# Editing a minibinder against a Leptospira anti-anti-sigma factor

The target is an anti-anti-sigma factor from Leptospira.

Target sequence: MVTKTLEEGCYRIESNRLDVYSAASLEEDMTNIFEKGVTSLYLDFSNVEEVSSSVLGLLLYKKMIYGKKGVRLLLINVNPQIQKILRILNLNAHLLL

Starting binder sequence: HETREERERREPSERMVRSFEAQLKEVYRKLREETDGKKVDELEKTARQLSELRAFFLGKLAE

Co-folded model of the target and the binder:
Amino acid sequence: MVTKTLEEGCYRIESNRLDVYSAASLEEDMTNIFEKGVTSLYLDFSNVEEVSSSVLGLLLYKKMIYGKKGVRLLLINVNPQIQKILRILNLNAHLLL
Amino acid sequence: HETREERERREPSERMVRSFEAQLKEVYRKLREETDGKKVDELEKTARQLSELRAFFLGKLAE
Repeated sequence: MVTKTLEEGCYRIESNRLDVYSAASLEEDMTNIFEKGVTSLYLDFSNVEEVSSSVLGLLLYKKMIYGKKGVRLLLINVNPQIQKILRILNLNAHLLL
Repeated sequence: HETREERERREPSERMVRSFEAQLKEVYRKLREETDGKKVDELEKTARQLSELRAFFLGKLAE
């Protein structure tokens, strides 16, 4: 469900909706990238219009686990509606630049 | 005995649970005083999202 872009460590999410039905596929793809030994993982949200709390929990959990192993996980190109949700939930400092 | 890896996963998840619980307490405090229907709807949505996030990390602690 992700496509490597031209930028180092950057992967675009190919779905407009991240919910419980996509969480396992996303987690599998992130794990495969992490196992390649990257130092950073940027998830490009340019196509993403909706994200569920379950996927936000997954991303935050992976952020914590990857961070302990020296890998930086961040979301980029997040639209304003999702940015507002992150700010309300105090997740913006965890997940955004 | 808890392994180092288990502790390293558990401690951050416990912090997230406490953070979401503290945020929920504040949201419920605001709900008790809020009379604007639109603001009530937004606060209730936030409470639902925080509750789901709290449940997610409680689930991680139970694994």

All structures and binding effects described here are computed predictions, and none has been measured in an experiment.

1. Q: Is V17I/Q49I bad news for binding, compared with the starting design? A: No, the prediction is good news. Binder position 49, on the second helix, rests against the target's Leu89 before and after, and nonpolar isoleucine plausibly suits that leucine better than polar glutamine does. Position 17, on the first helix, makes no lasting target contact with either side chain. Elsewhere, the binder's Gln23 gains a hydrogen bond to the backbone of Leu89. The edits come together, so neither can take the credit alone. Both enter the baseline, the best design so far, against which each next mutant is judged.

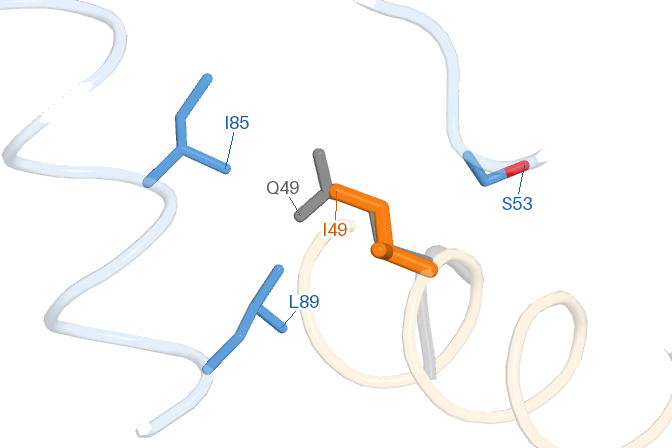
Q49I beside target Ser53, Ile85 and Leu89, with the old side chain in gray, the new one in orange and the target's residues in blue. In every panel, a dashed line is a polar contact in that particular model; only those that persist from model to model count as bonds in the text.

2. Q: Might the F57S mutant be expected to bind more poorly? A: Yes, far poorer binding is expected. In the baseline, Phe57 on the binder's second helix lies against the target's Leu60, Tyr61 and Met64. With serine there, the binder has no reliable placement on the target. A small polar side chain probably cannot cover this hydrophobic patch as the ring does. Phe57 stays.

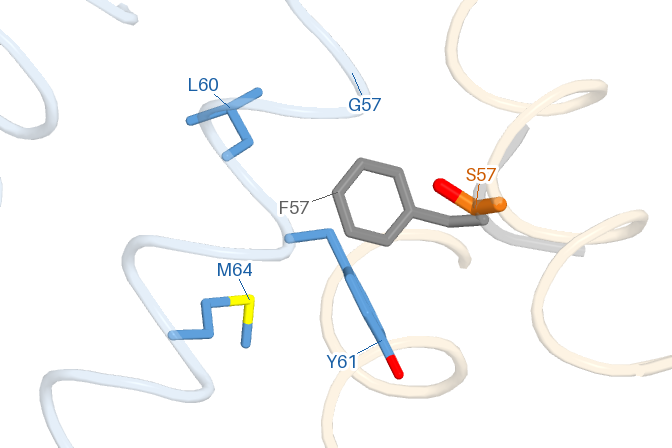
F57S with target Gly57, Leu60, Tyr61 and Met64.

3. Q: What is the predicted consequence of Q23L/T46G for target engagement? A: Probably much weaker engagement. The binder's Gln23 touches target Asn90 and hydrogen-bonds to the backbone of Leu89; leucine reaches both residues but cannot make that bond. Binder Thr46 leans on target Ile88, whereas glycine only grazes Leu89 and tends to loosen a helix. Either edit could account for the loss, and neither is kept.

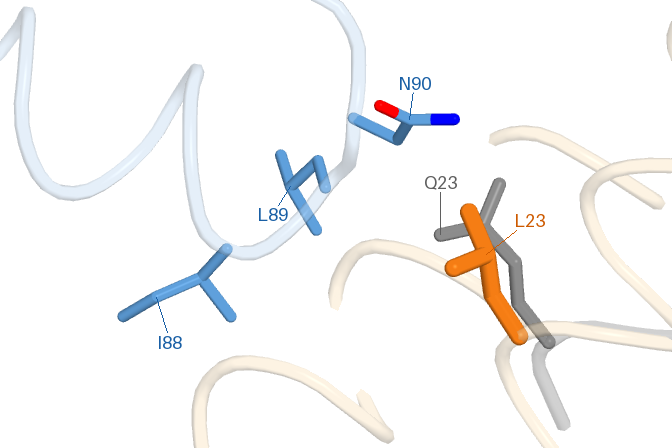
Q23L with target Ile88, Leu89 and Asn90.

4. Q: Does the F56Q mutant gain or lose affinity compared with the baseline? A: It loses a great deal of predicted affinity. Phe56, on the binder's second helix, covers the target's Gly57, Leu58 and Tyr61. Glutamine instead meets target Ser54 and hydrogen-bonds to the backbone of Ser53. That bond apparently cannot repay the loss of a flat ring lying over the surface that a glycine leaves open. The baseline stands.

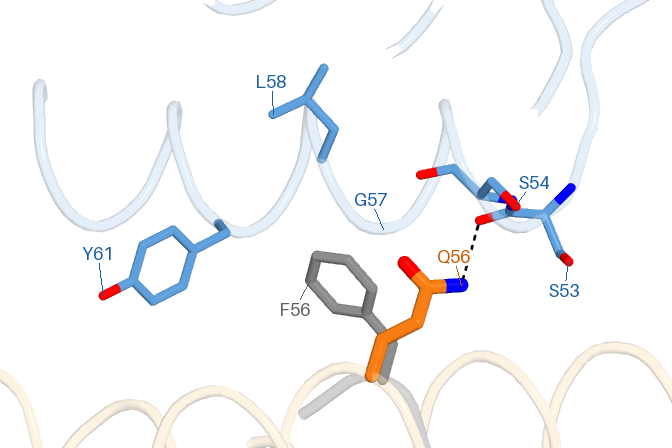
F56Q among target Ser53, Ser54, Gly57, Leu58 and Tyr61.

5. Q: Which tag fits the R32K mutant: better, worse or tie? A: A tie in predicted binding. Neither arginine nor lysine at this site on the binder's first helix keeps in contact with the target, and the positive charge is preserved. The contact between binder Glu8 and target Lys68 disappears at no evident cost, which suggests it contributes little. Arg32 is retained.

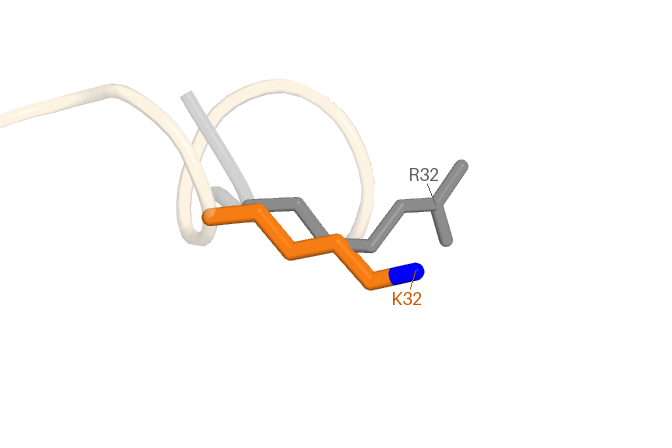
R32K, with no target residue near enough to be drawn.

6. Q: Imagine a binder that differs from the baseline only by M16W. How would its affinity compare? A: Its predicted affinity is higher. Met16, on the binder's first helix, touches the target's Leu60. Tryptophan keeps that contact and extends to target Leu91 and His94. Its broad double ring probably fills space that the slender methionine leaves empty, burying more surface. M16W joins the baseline.

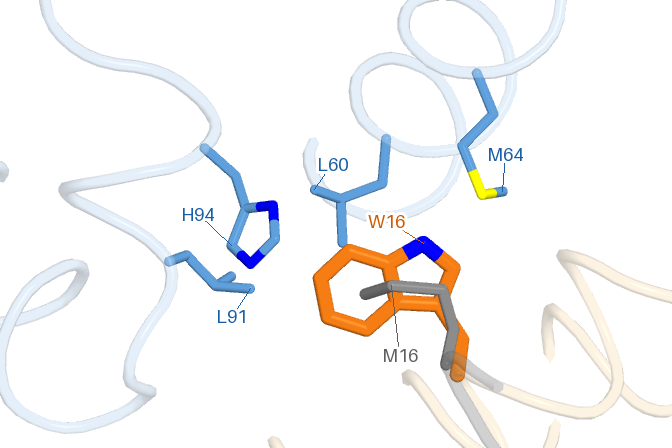
M16W with target Leu60, Met64, Leu91 and His94.

7. Q: May I ask whether S13D/F56V is bad news for binding? A: Yes, the prediction is very bad news. The binder's Ser13 only brushes target Tyr61 and Met64, while its Phe56 sits on Gly57, Leu58 and Tyr61. The mutant cannot be placed with confidence, so its contacts are unknown. Valine may be too short to replace the ring, and aspartate may bring a charge too near nonpolar surface, but these effects cannot be separated. Both edits are dropped.

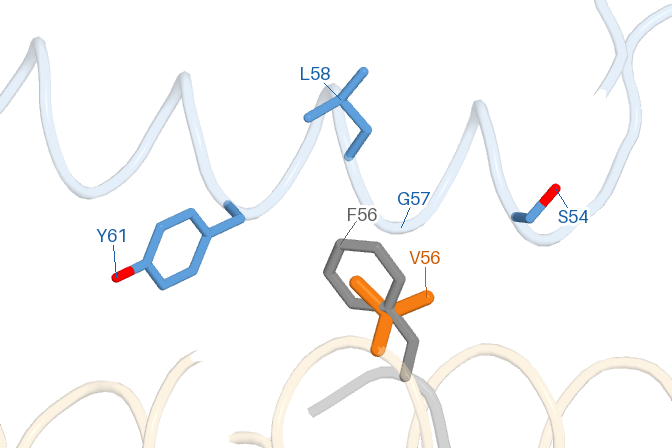
F56V with target Ser54, Gly57, Leu58 and Tyr61.

8. Q: Should we expect the L53F/F57L mutant to bind more poorly? A: Yes, much poorer binding is predicted. In the baseline, binder Leu53 meets target Ser53 and Leu56, and binder Phe57 meets target Leu60 and Tyr61. Swapping these side chains, a helical turn apart, leaves no dependable bound structure. The composition is unchanged, so shape at each site seems to matter beyond overall hydrophobicity, though either edit could be responsible. The swap is discarded.

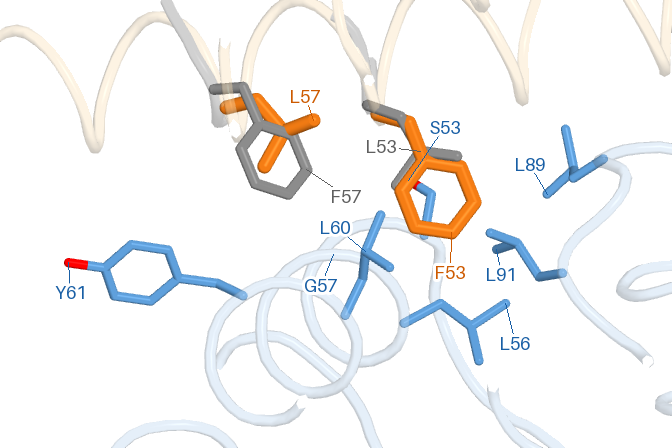
L53F/F57L amid target Ser53, Leu56, Gly57, Leu60, Tyr61, Leu89 and Leu91.

9. Q: What would you predict K39E does to target engagement? A: Probably next to nothing. Position 39, on the binder's second helix, has no persistent target contact as either lysine or glutamate. That fits the small computed effect of reversing its charge. The baseline keeps Lys39.

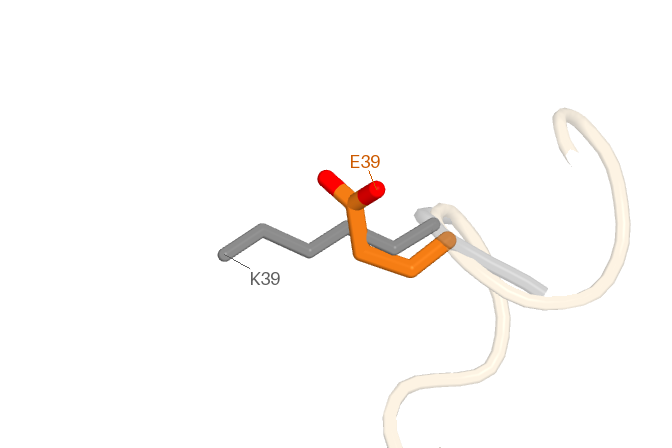
K39E, shown without target residues because none lies close enough.

10. Q: Relative to the baseline, does T46I gain or lose affinity? A: Neither; predicted affinity is about the same. Threonine and isoleucine at this site on the binder's second helix both rest on the target's Ile88. Both branch close to the backbone, and it appears that the contact neither needs the hydroxyl nor profits from extra hydrocarbon. Thr46 remains.

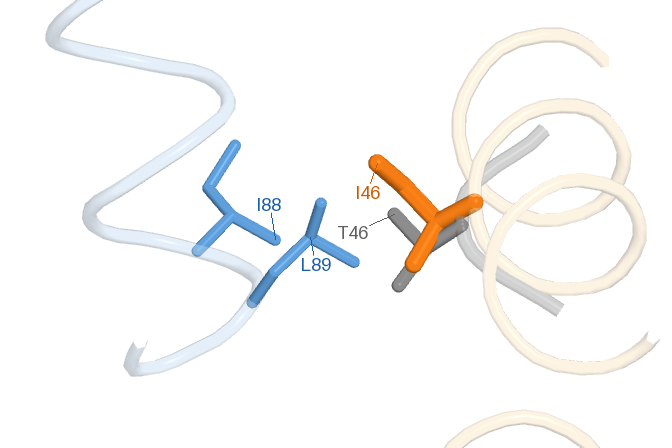
T46I next to target Ile88 and Leu89.

11. Q: Better, worse or tie: how should the F57Y mutant be tagged? A: Worse in predicted binding, by a wide margin. The binder's Phe57 presses against target Leu60 and Tyr61. Tyrosine adds only a hydroxyl, yet the binder no longer settles into a convincing position. The site may lack room for that group, or a hydrogen-bond partner to make up for burying it. The edit is rejected.

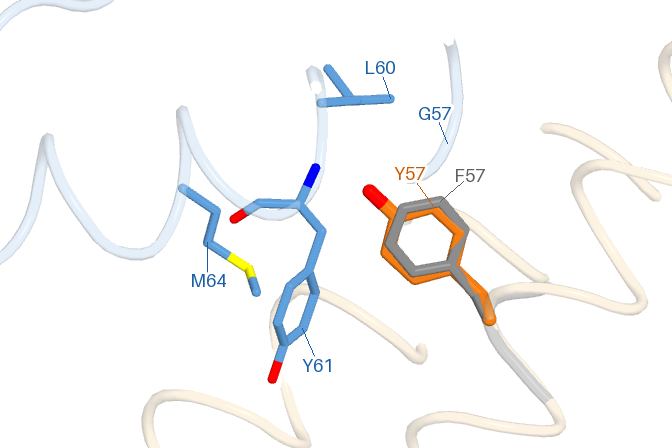
F57Y facing target Gly57, Leu60, Tyr61 and Met64.

12. Q: Suppose W16S is the only difference from the baseline. How would affinity compare? A: The modelled affinity is far lower. The binder's Trp16 spans target Leu60, Leu91 and His94, while serine scarcely reaches Leu60 and Met64. Binder Leu53 also loses its contact with target Ser53. Taken with the methionine comparison, this suggests that position 16 rewards a large, mostly nonpolar side chain. Trp16 stays.

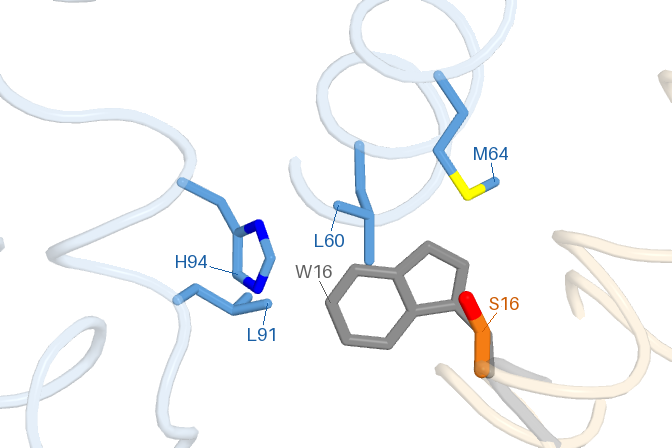
W16S beside target Leu60, Met64, Leu91 and His94.

13. Q: Would L53P be bad news for the binder's grip on the target? A: Yes, predicted binding falls sharply. Proline at binder position 53 still touches target Ser53 but trades Leu56 for Leu89. Its neighbors rearrange too: binder Ile49 gains a backbone hydrogen bond to Ser53 and contacts with target Ile85 and Ile88, while binder Thr46 loses Ile88 and binder Leu50 loses Leu89. Proline lacks the backbone hydrogen that a helix relies on, so it probably distorts the second helix at a cost the new contacts cannot offset. Leu53 is kept.

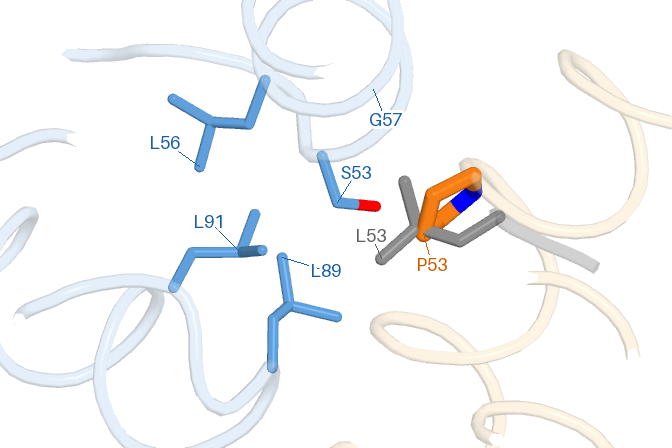
L53P with target Ser53, Leu56, Gly57, Leu89 and Leu91.

14. Q: Might the P12G mutant be expected to bind more poorly? A: No, it is predicted to bind better. Pro12, in the binder's first helix, sits against the target's Met64, and glycine hardly reaches it, so the contacts do not explain the gain. One possibility is that removing a proline relieves strain in the helix, even though glycine is itself a poor helix former. P12G is carried into the baseline.

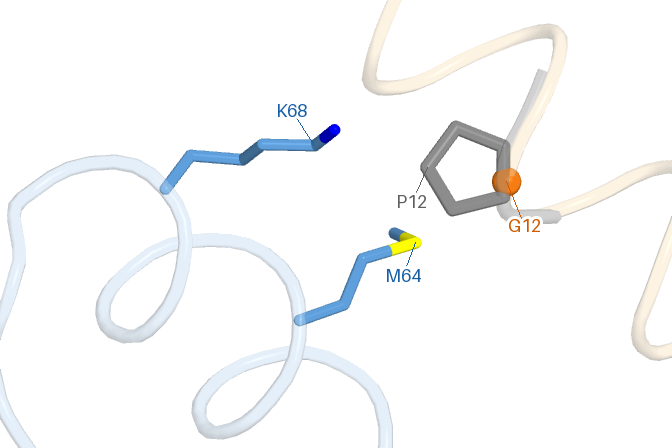
P12G near target Met64 and Lys68.

15. Q: What consequence is predicted for target engagement with F20R? A: Probably far weaker engagement. Phe20, on the binder's first helix, makes only glancing contact with target Leu60 and Leu91, and arginine is similarly loose against Leu89 and Leu91. The hydrogen bond from binder Gln23 to target Asn90 is also lost. A charge among these leucines is likely costly and may disturb the nearby bond. The baseline keeps Phe20.

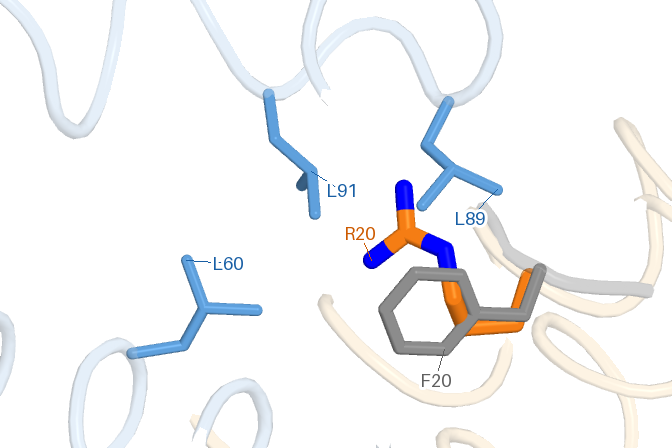
F20R with target Leu60, Leu89 and Leu91.

16. Q: Does the G12A/F57V mutant gain or lose affinity against the baseline? A: It loses heavily in computed affinity. The binder's Gly12 only skims target Met64, while its Phe57 lies on Leu60 and Tyr61; the mutant has no trustworthy bound arrangement. Loss of the ring is the likelier cause, given the other edits at position 57, but alanine at position 12 is not tested alone. Neither edit goes forward.

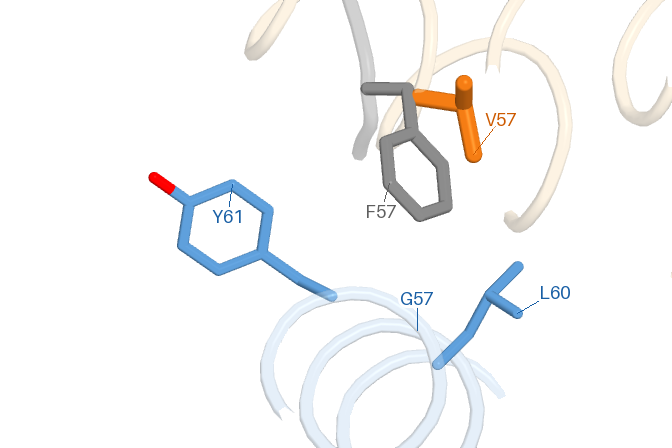
F57V opposite target Gly57, Leu60 and Tyr61.

17. Q: Is the I49F mutant better, worse or a tie? A: The prediction is a tie. The binder's Ile49 contacts target Leu89, and phenylalanine keeps that contact while adding Ser52, Ser53, Leu56 and Ile85. The contacts alone do not explain why this wider footprint brings no gain; perhaps fitting in the ring costs as much as it earns. Ile49 stays.

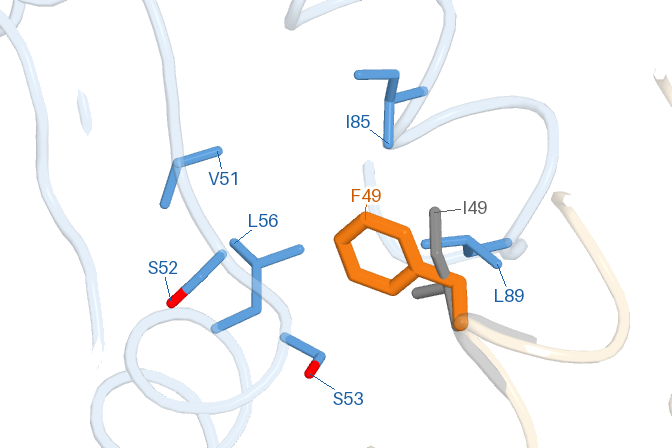
I49F among target Val51, Ser52, Ser53, Leu56, Ile85 and Leu89.

The best design overall is mutant 14, which carries P12G/M16W/V17I/Q49I. It is predicted to bind far better than the starting design, and its interface is modelled with confidence.

Final binder sequence: HETREERERREGSERWIRSFEAQLKEVYRKLREETDGKKVDELEKTARILSELRAFFLGKLAE

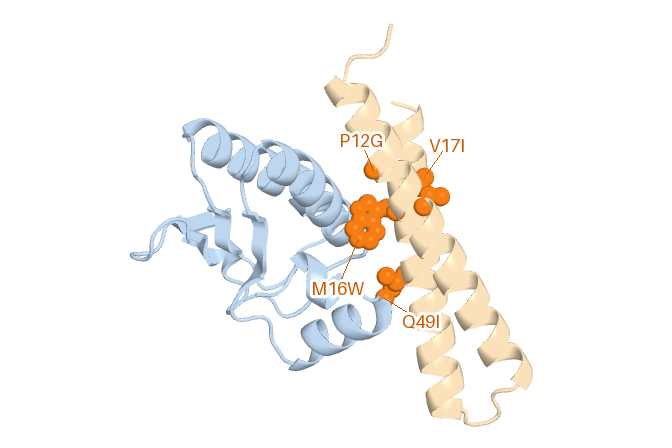
The whole final complex, with the target in pale blue, the binder in pale orange and the side chains that differ from the start as orange spheres.

For this target, the predictions favor well-fitted hydrophobic side chains on two intact helices. On the binder's second helix, they favor phenylalanine at 56, over target Gly57, Leu58 and Tyr61; phenylalanine at 57, against Leu60 and Tyr61; and leucine at 53, against Leu56. Binder position 49 takes isoleucine or phenylalanine about equally well beside target Leu89, and position 46 takes threonine or isoleucine beside target Ile88. On the binder's first helix, they favor a large ring at 16, reaching target Leu60, Leu91 and His94, along with phenylalanine over arginine at 20 and glycine over proline at 12.

Around this core, binder Gln23 and Glu52 hydrogen-bond to target Asn90 and Ser53 respectively, although no mutant isolates the value of either bond. The edits at binder positions 32 and 39, away from the target, make little predicted difference.

The predictions argue against small or polar replacements at binder positions 16, 56 and 57, even an added hydroxyl at 57, a positive charge at 20, and proline within the contacting stretches of helix. They favor preserving the fit of the aromatic core over collecting new contacts at its expense.